Side-chain substitutions in a nanobody against a Hymenobacter beta flower protein

The starting design is a 120-residue nanobody (VHH), modelled against the strands and neighbouring loops of a 4-fold beta flower domain-containing protein from Hymenobacter.

Starting design: EVQLVESGGGLVQPGGSLRLSCTTSTSIFRFPLMGWYRQAPGKQRELVASINRYGSTYYADSMKGRFTISRDNARNTVFLEMNNLTTEDTAVYYCNAVALDRYSQIDQYWGQGTQVTVSS

Target, possibly a single domain of the protein: MKTKVYRWNGQYFGFIYNDRLFDKNSKYLGWIDGGEVWQKNGHYLGEIVDECYILRRVNMAARAVRAVRATPAVPAVPAAPAARAARAARASTVDALDQY

Co-folded model of the target and the binder:
Amino acid sequence: MKTKVYRWNGQYFGFIYNDRLFDKNSKYLGWIDGGEVWQKNGHYLGEIVDECYILRRVNMAARAVRAVRATPAVPAVPAAPAARAARAARASTVDALDQY
Amino acid sequence: EVQLVESGGGLVQPGGSLRLSCTTSTSIFRFPLMGWYRQAPGKQRELVASINRYGSTYYADSMKGRFTISRDNARNTVFLEMNNLTTEDTAVYYCNAVALDRYSQIDQYWGQGTQVTVSS
């Protein structure tokens, strides 16, 4: 099952499938482990919030680089869902997806 | 090189108002988050207010609706309107800008600070 992922402003970004994160064109970006998201190169990305958002805390201690996981097969590109309303700002966080 | 230049601080009587400005040397769109912090002598620096690139705002509870953060993207400037000031608001106020690189590493930039003094 593909779980849709949105930017904090409500724009559709991509999806999670089998604990892997992809953008809207099925480009592999990283993996999910215990509610945390790690980039395909092993650097920390952020944490999952409300199932469909990924936030990065500003004041978090640096996370050690993790071993790279195997690149998954490319899944079929899913239909894009409608945009959602923008979310209210949170203290000392940024949208981790702003880098993409 | 990113530079943040604050202005608008000064001496004001209790109950008064001030407007702080922070102008960035680069495009404000580089920063998913900008905000204001303050530090009184002997105290830890504390968040006052922040604003994200979409215009959504956050305020620390202690500001109690007295402060308003806003942004002017065309002028690369963030403002802090401070109303009904008390002596407890006396502090150096710092502009903060947060950038996120492609490795999800946080870069933070700080202004030199502008003194706000609330005194009779």

Residues are numbered sequentially along each chain, without an antibody scheme. The binder's CDR3 spreads across target Q39, H43, L45, R56, V58, V94 and A96, while CDR1 also rests on V94. CDR2 reaches target N9 and D98 and covers the target loop from A89 to A91, helped by framework L47.

All structures and binding effects here are computed predictions, and none is an experimental measurement. Each mutant is made from the working design, the best one up to that point.

1. Does P32->F make the binder less sticky toward the target? Prediction: yes, less sticky. In CDR1, proline rests against target V94, whereas phenylalanine finds no lasting partner. The aromatic ring may be too large to settle where the compact proline sits. The starting design remains the working design.

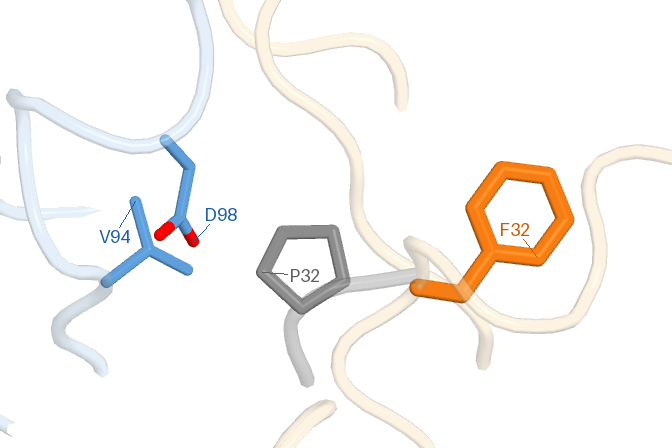
P32->F with the old side chain in gray, the new one in orange, and target V94 and D98 in blue. In every panel, a dashed line is a polar contact in that particular model; the description keeps to bonds found in a majority of the models.

2. Does Y54->D reduce the binder's affinity for the target? Prediction: no, it stays about as it is. The CDR2 tyrosine touches target N9 and hydrogen-bonds to target D98, while aspartate only grazes N9. Binder Q108 gains a hydrogen bond to the backbone of target V58, but other CDR3 contacts lapse, so the even result has no clear explanation. Y54 stays.

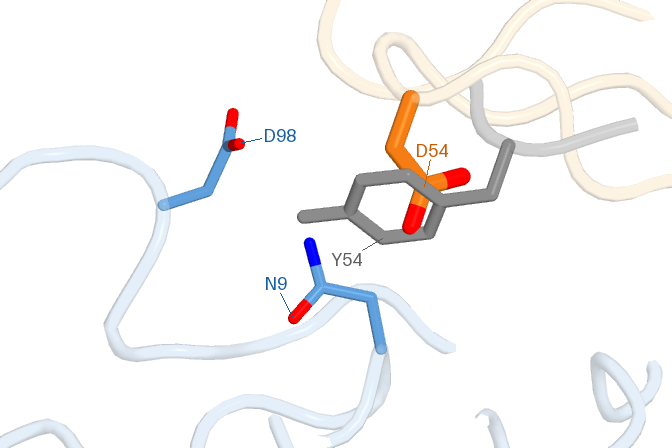
Y54->D beside target N9 and D98.

3. Does P32->I improve the fit at the interface? Prediction: no, binding is essentially unchanged. Isoleucine keeps the contact with target V94 that phenylalanine loses, which suggests that a branched aliphatic side chain can stand in for proline against this nonpolar residue. Hydrogen bonds are both gained and lost in CDR3. The substitution is not carried forward.

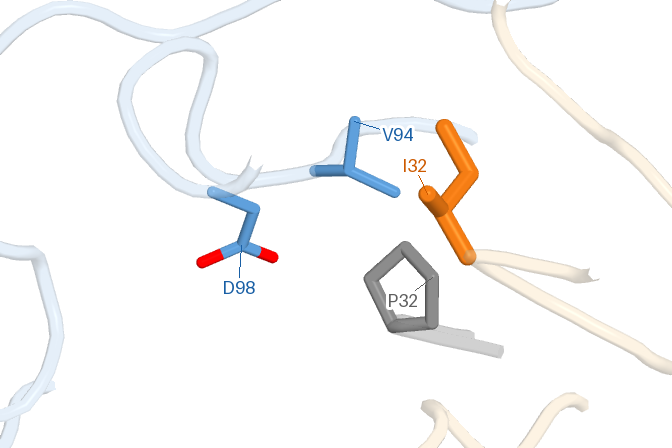
P32->I beside target V94 and D98.

4. Up, down or flat: where does binding go after Y58->W? Prediction: up. At this CDR2 position, both rings lie against target A89, R90 and A91. Since the partners are the same, the broader indole probably covers them more fully, and the small alanines would let a flat ring come close to the loop backbone. W58 enters the working design.

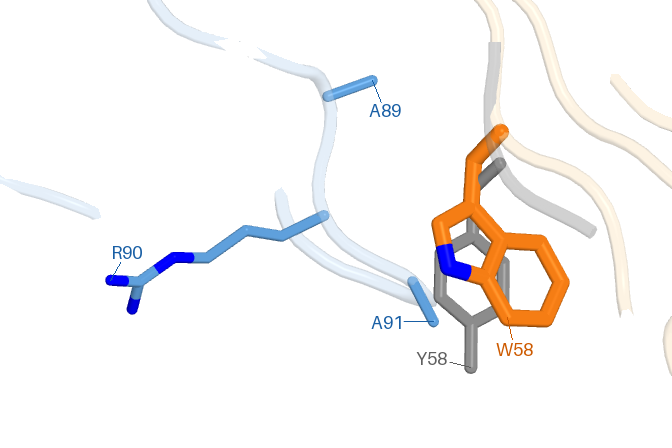
Y58->W with target A89, R90 and A91.

5. Would I106->Y bind any differently from the working design? Prediction: yes, more weakly. This CDR3 isoleucine sits against target R56 and V58. Tyrosine keeps both and adds target V94, but nearby binder S104 loses its hold on target L45, and the backbone hydrogen bond of binder Y103 moves from target Q39 to H43. The ring may gain its extra contact at the cost of displacing the loop. I106 stays.

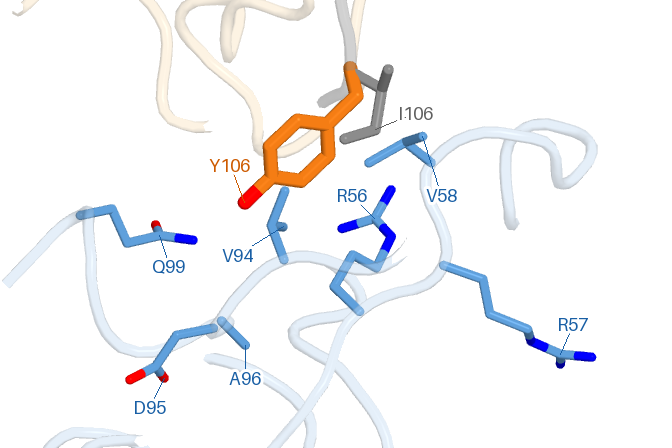
I106->Y among target residues including R56, V58 and V94.

6. Tighter or looser binding after L100->W? Prediction: neither, really. Leucine in CDR3 touches target V94 and A96, and tryptophan extends this to R56 and Q99. Binder R53 also gains a salt bridge to target D98, while binder S104 lets go of target L45. The gains and losses may cancel, and the working design is unchanged.

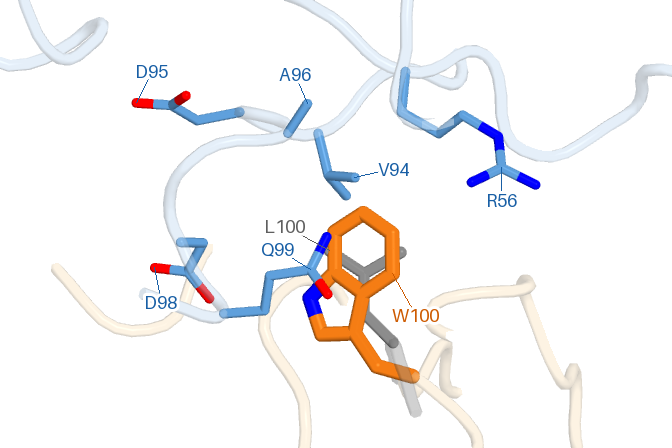
L100->W among target residues including R56, V94, A96 and Q99.

7. With S104->V + Q108->H, does the binder become less sticky? Prediction: yes, it does. Both positions are in CDR3. Serine hydrogen-bonds to target R56, Q99 and the L45 backbone, whereas valine offers nonpolar contact and keeps only the bond from its own backbone to R56. Histidine trades glutamine's bond to target N59 for one to the target V58 backbone. Losing the hydroxyl is a plausible cost, but this mutant cannot separate the two effects. Neither substitution is kept.

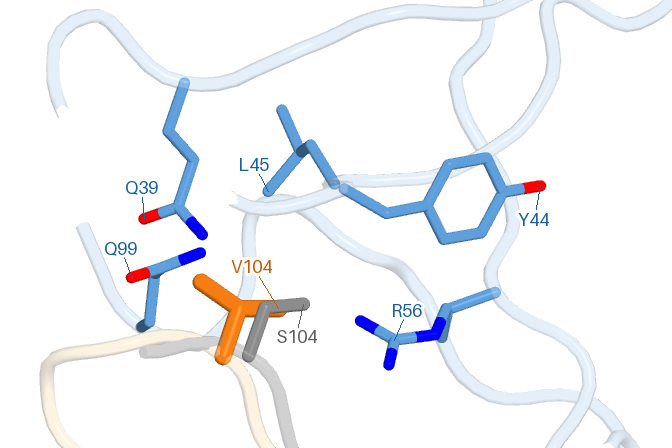
S104->V with target Q39, Y44, L45, R56 and Q99.

8. Does R53->N lower affinity for the target? Prediction: no, it leaves it much the same. Arginine and asparagine both merely brush target D98 from CDR2, so there seems to be little to lose here. Neighbouring binder Y54 picks up a contact with target W8, with no evident benefit. R53 remains.

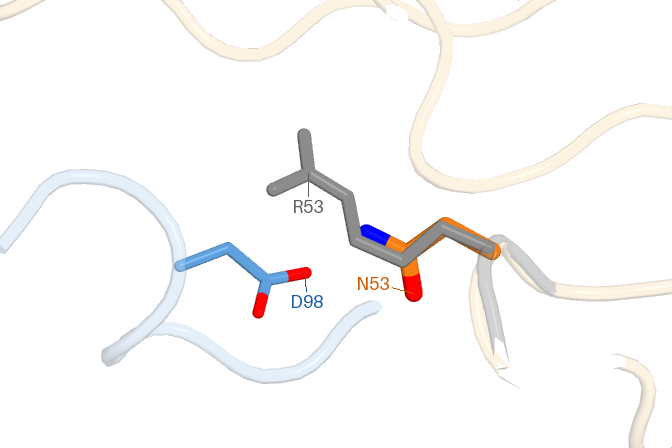
R53->N beside target D98.

9. Does R53->Q + S104->A improve complementarity with the target? Prediction: no, binding worsens. Glutamine gains a hydrogen bond to target D98. Alanine still touches target L45 and bonds through its backbone to target R56, but it cannot make serine's side-chain hydrogen bonds. The missing hydroxyl is again a likely cause, although neither substitution is tested alone. Both are dropped.

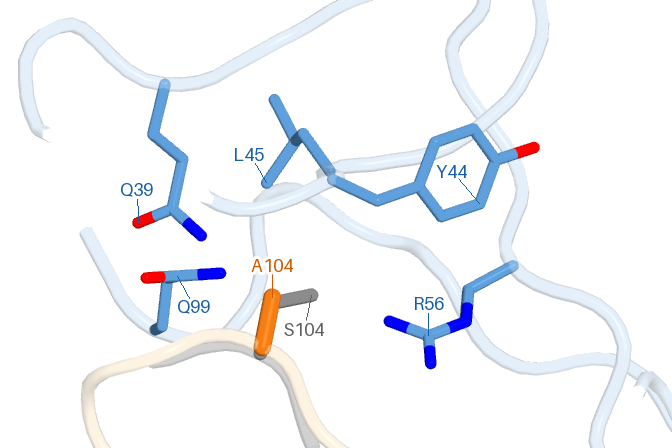
S104->A with target Q39, Y44, L45, R56 and Q99.

10. Is binding up, down or flat after V98->M? Prediction: down, by a large margin. At the start of CDR3, either side chain touches target V58, but with methionine present, binder Q108 loses both its contact with V58 and its hydrogen bond to target N59. The longer chain may crowd a space that suits a short, branched one. The binder keeps V98.

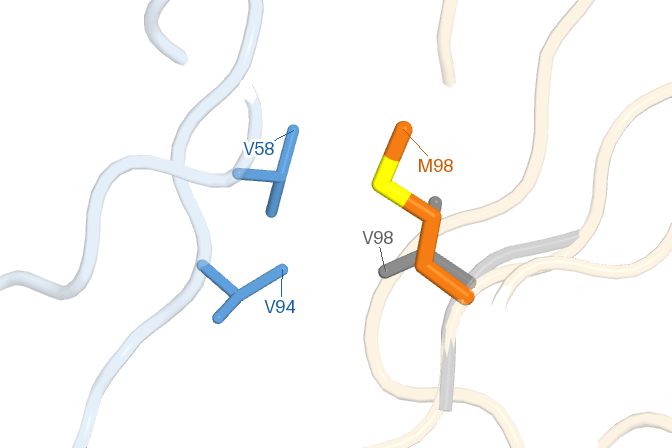
V98->M beside target V58 and V94.

11. Would I106->Q change how well the binder holds the target? Prediction: yes, it binds far more weakly. Isoleucine lies against target R56 and V58, but the mutant cannot be placed reliably on the target, so its contacts are unknown. A polar amide is presumably a poor match for valine and the hydrocarbon stem of arginine. Together with the tyrosine result, this points to a need for a compact, nonpolar side chain, and I106 is retained.

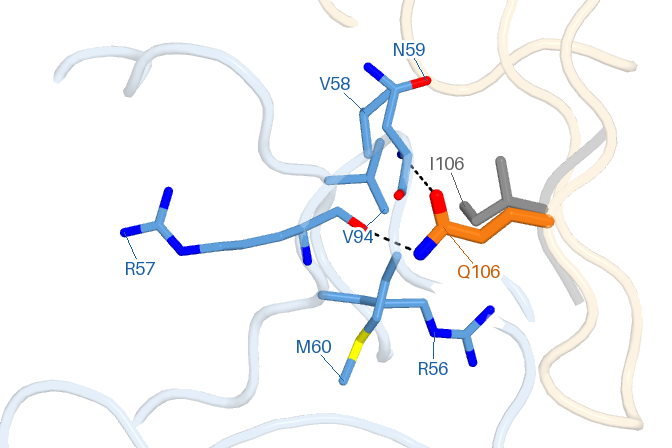
I106->Q among target residues including R56, V58, N59 and V94.

12. Does S56->Y make binding tighter or looser? Prediction: looser. This CDR2 serine only skims target R87 and A89. Tyrosine reaches target A86, and binder R53 forms a salt bridge with target D98, but framework L47 comes away from target A91. Added bulk at this edge may disturb how the binder sits on the target loop. S56 stays.

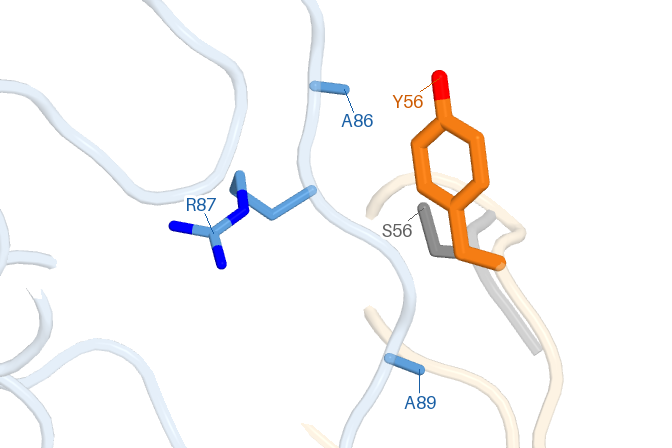
S56->Y with target A86, R87 and A89.

13. Is the S104->T mutant less sticky toward the target? Prediction: yes, less sticky. Threonine keeps the backbone bond to target R56 and finds the backbone of target Y44, but gives up serine's side-chain bonds to target L45, R56 and Q99. A hydroxyl alone is apparently not enough, perhaps because the extra methyl group changes where it can point. S104 is kept.

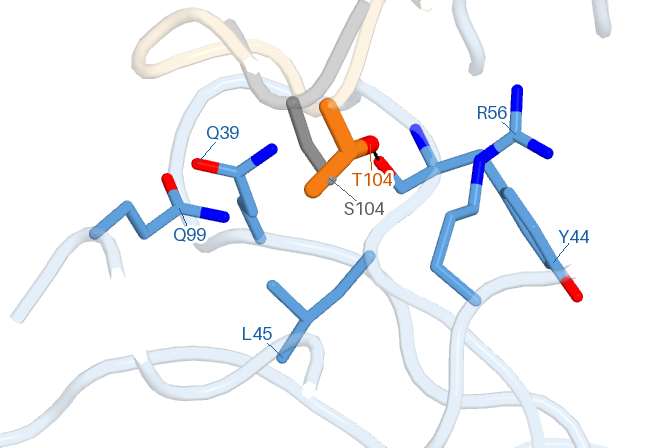
S104->T with target Q39, Y44, L45, R56 and Q99.

14. Does P32->V reduce the binder's affinity? Prediction: no, it raises it. Valine preserves the CDR1 contact with target V94 and adds one with target D98, while binder S104 gains a bond to the backbone of target Y44. The backbone bond to target Q39 passes from binder Y103 to R102. Size may explain why valine helps where isoleucine is neutral and phenylalanine hurts, although those two mutants lack W58. V32 joins the working design.

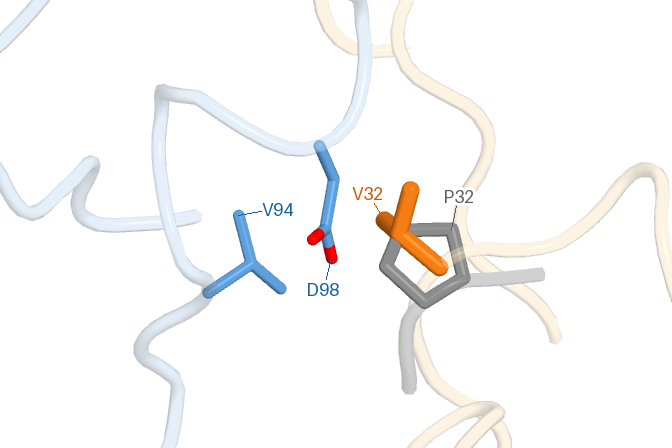
P32->V beside target V94 and D98.

15. Does S104->G give a better-matched interface? Prediction: no, binding worsens. Glycine retains only the backbone bond to target R56, losing serine's bonds to target Q99 and to the backbone at Y44 and L45. It may also make the loop more flexible. With both smaller and larger replacements faring worse, the site seems to favor a hydroxyl on the smallest possible side chain. Serine stays.

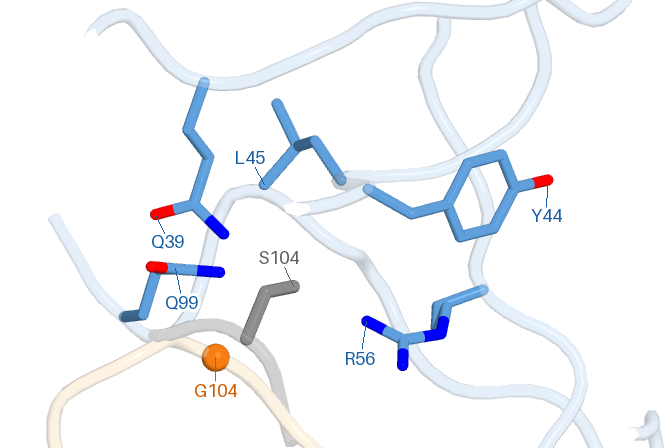
S104->G with target Q39, Y44, L45, R56 and Q99.

16. Up, down or flat: binding after Y54->R? Prediction: down. Tyrosine hydrogen-bonds to target D98, while arginine hardly reaches it despite the opposite charge. Binder Q108 also loses target V58 and N59, and binder R102 loses target Q39. Since aspartate gives up the D98 bond at no clear cost in the starting design, these wider losses may matter more than that bond. Y54 is retained.

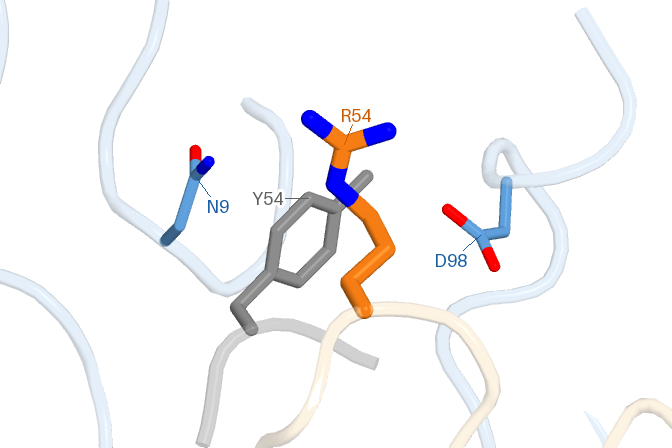
Y54->R beside target N9 and D98.

17. Would Y103->W bind any differently from the working design? Prediction: yes, more weakly. The CDR3 tyrosine leans on target H43. Tryptophan keeps that contact, adds target N41 and takes over the backbone bond to target Q39 from binder R102. These contacts do not explain the decline. Y103 stays.

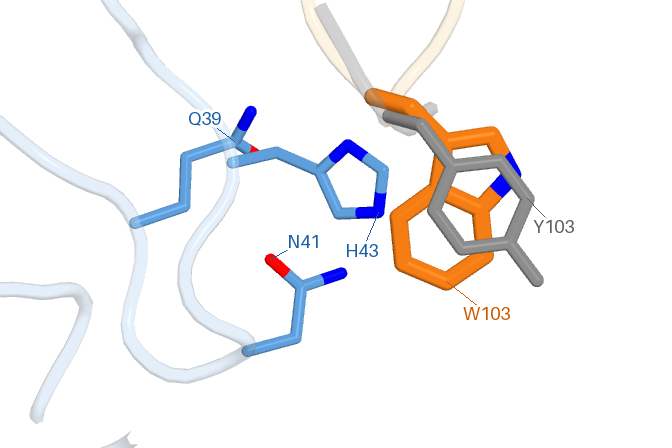
Y103->W with target Q39, N41 and H43.

18. Tighter or looser binding after L100->W + D101->K? Prediction: tighter. In CDR3, leucine now touches target A96 and Q99, while tryptophan also covers R56, V94 and D98 and hydrogen-bonds to D98. Binder R53 gains a salt bridge to the same aspartate, although binder I106 and Q108 no longer press against target V58. Binder D101 just brushes target Q99, and lysine has no persistent partner, so its effect may be indirect, perhaps by removing negative charge near target D98. L100->W alone is neutral before V32 is present, so the gain cannot be assigned to either substitution. Both are carried forward.

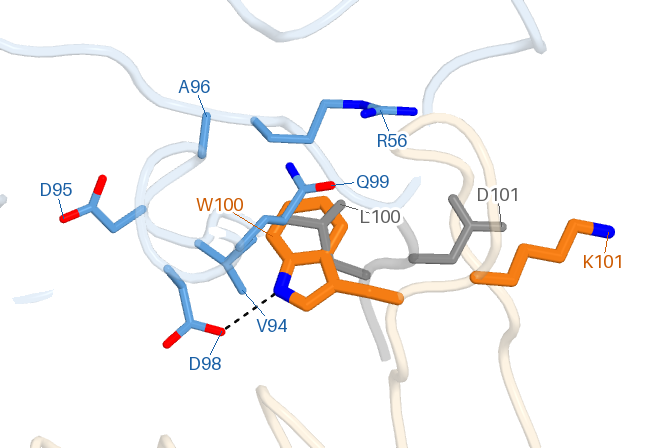
L100->W + D101->K among target residues including R56, V94, A96, D98 and Q99.

The best design overall carries P32->V + Y58->W + L100->W + D101->K. It is predicted to bind far better than the starting design, and its interface is modelled with confidence.

Final design: EVQLVESGGGLVQPGGSLRLSCTTSTSIFRFVLMGWYRQAPGKQRELVASINRYGSTWYADSMKGRFTISRDNARNTVFLEMNNLTTEDTAVYYCNAVAWKRYSQIDQYWGQGTQVTVSS

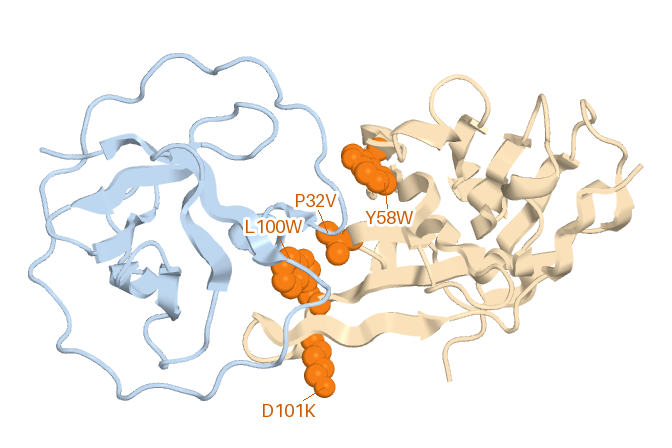
The whole final complex, with the target in pale blue, the binder in pale orange and the side chains that differ from the start as orange spheres.

What does this target want from a binder? The predictions favor a broad aromatic ring at binder position 58, over the target loop from A89 to A91, and compact nonpolar side chains around target V94 and V58: valine at binder positions 32 and 98, and isoleucine at 106. They favor serine at 104, which in the final design hydrogen-bonds to target R56 and Q99. Tryptophan at 100 is favored in the company of K101 and V32, where it joins binder R53 and Y54 around target D98. Binder L33, L47, Y103 and Q108 complete the modelled interface.

The predictions argue against extra bulk at binder positions 56, 98 and 103, phenylalanine at 32, arginine at 54, tyrosine or glutamine at 106, and every tested replacement of S104. The largest predicted losses come from V98->M and I106->Q, both beside target V58. A larger side chain often touches more of this target without improving predicted binding, so each new contact has to be weighed against what its neighbours lose.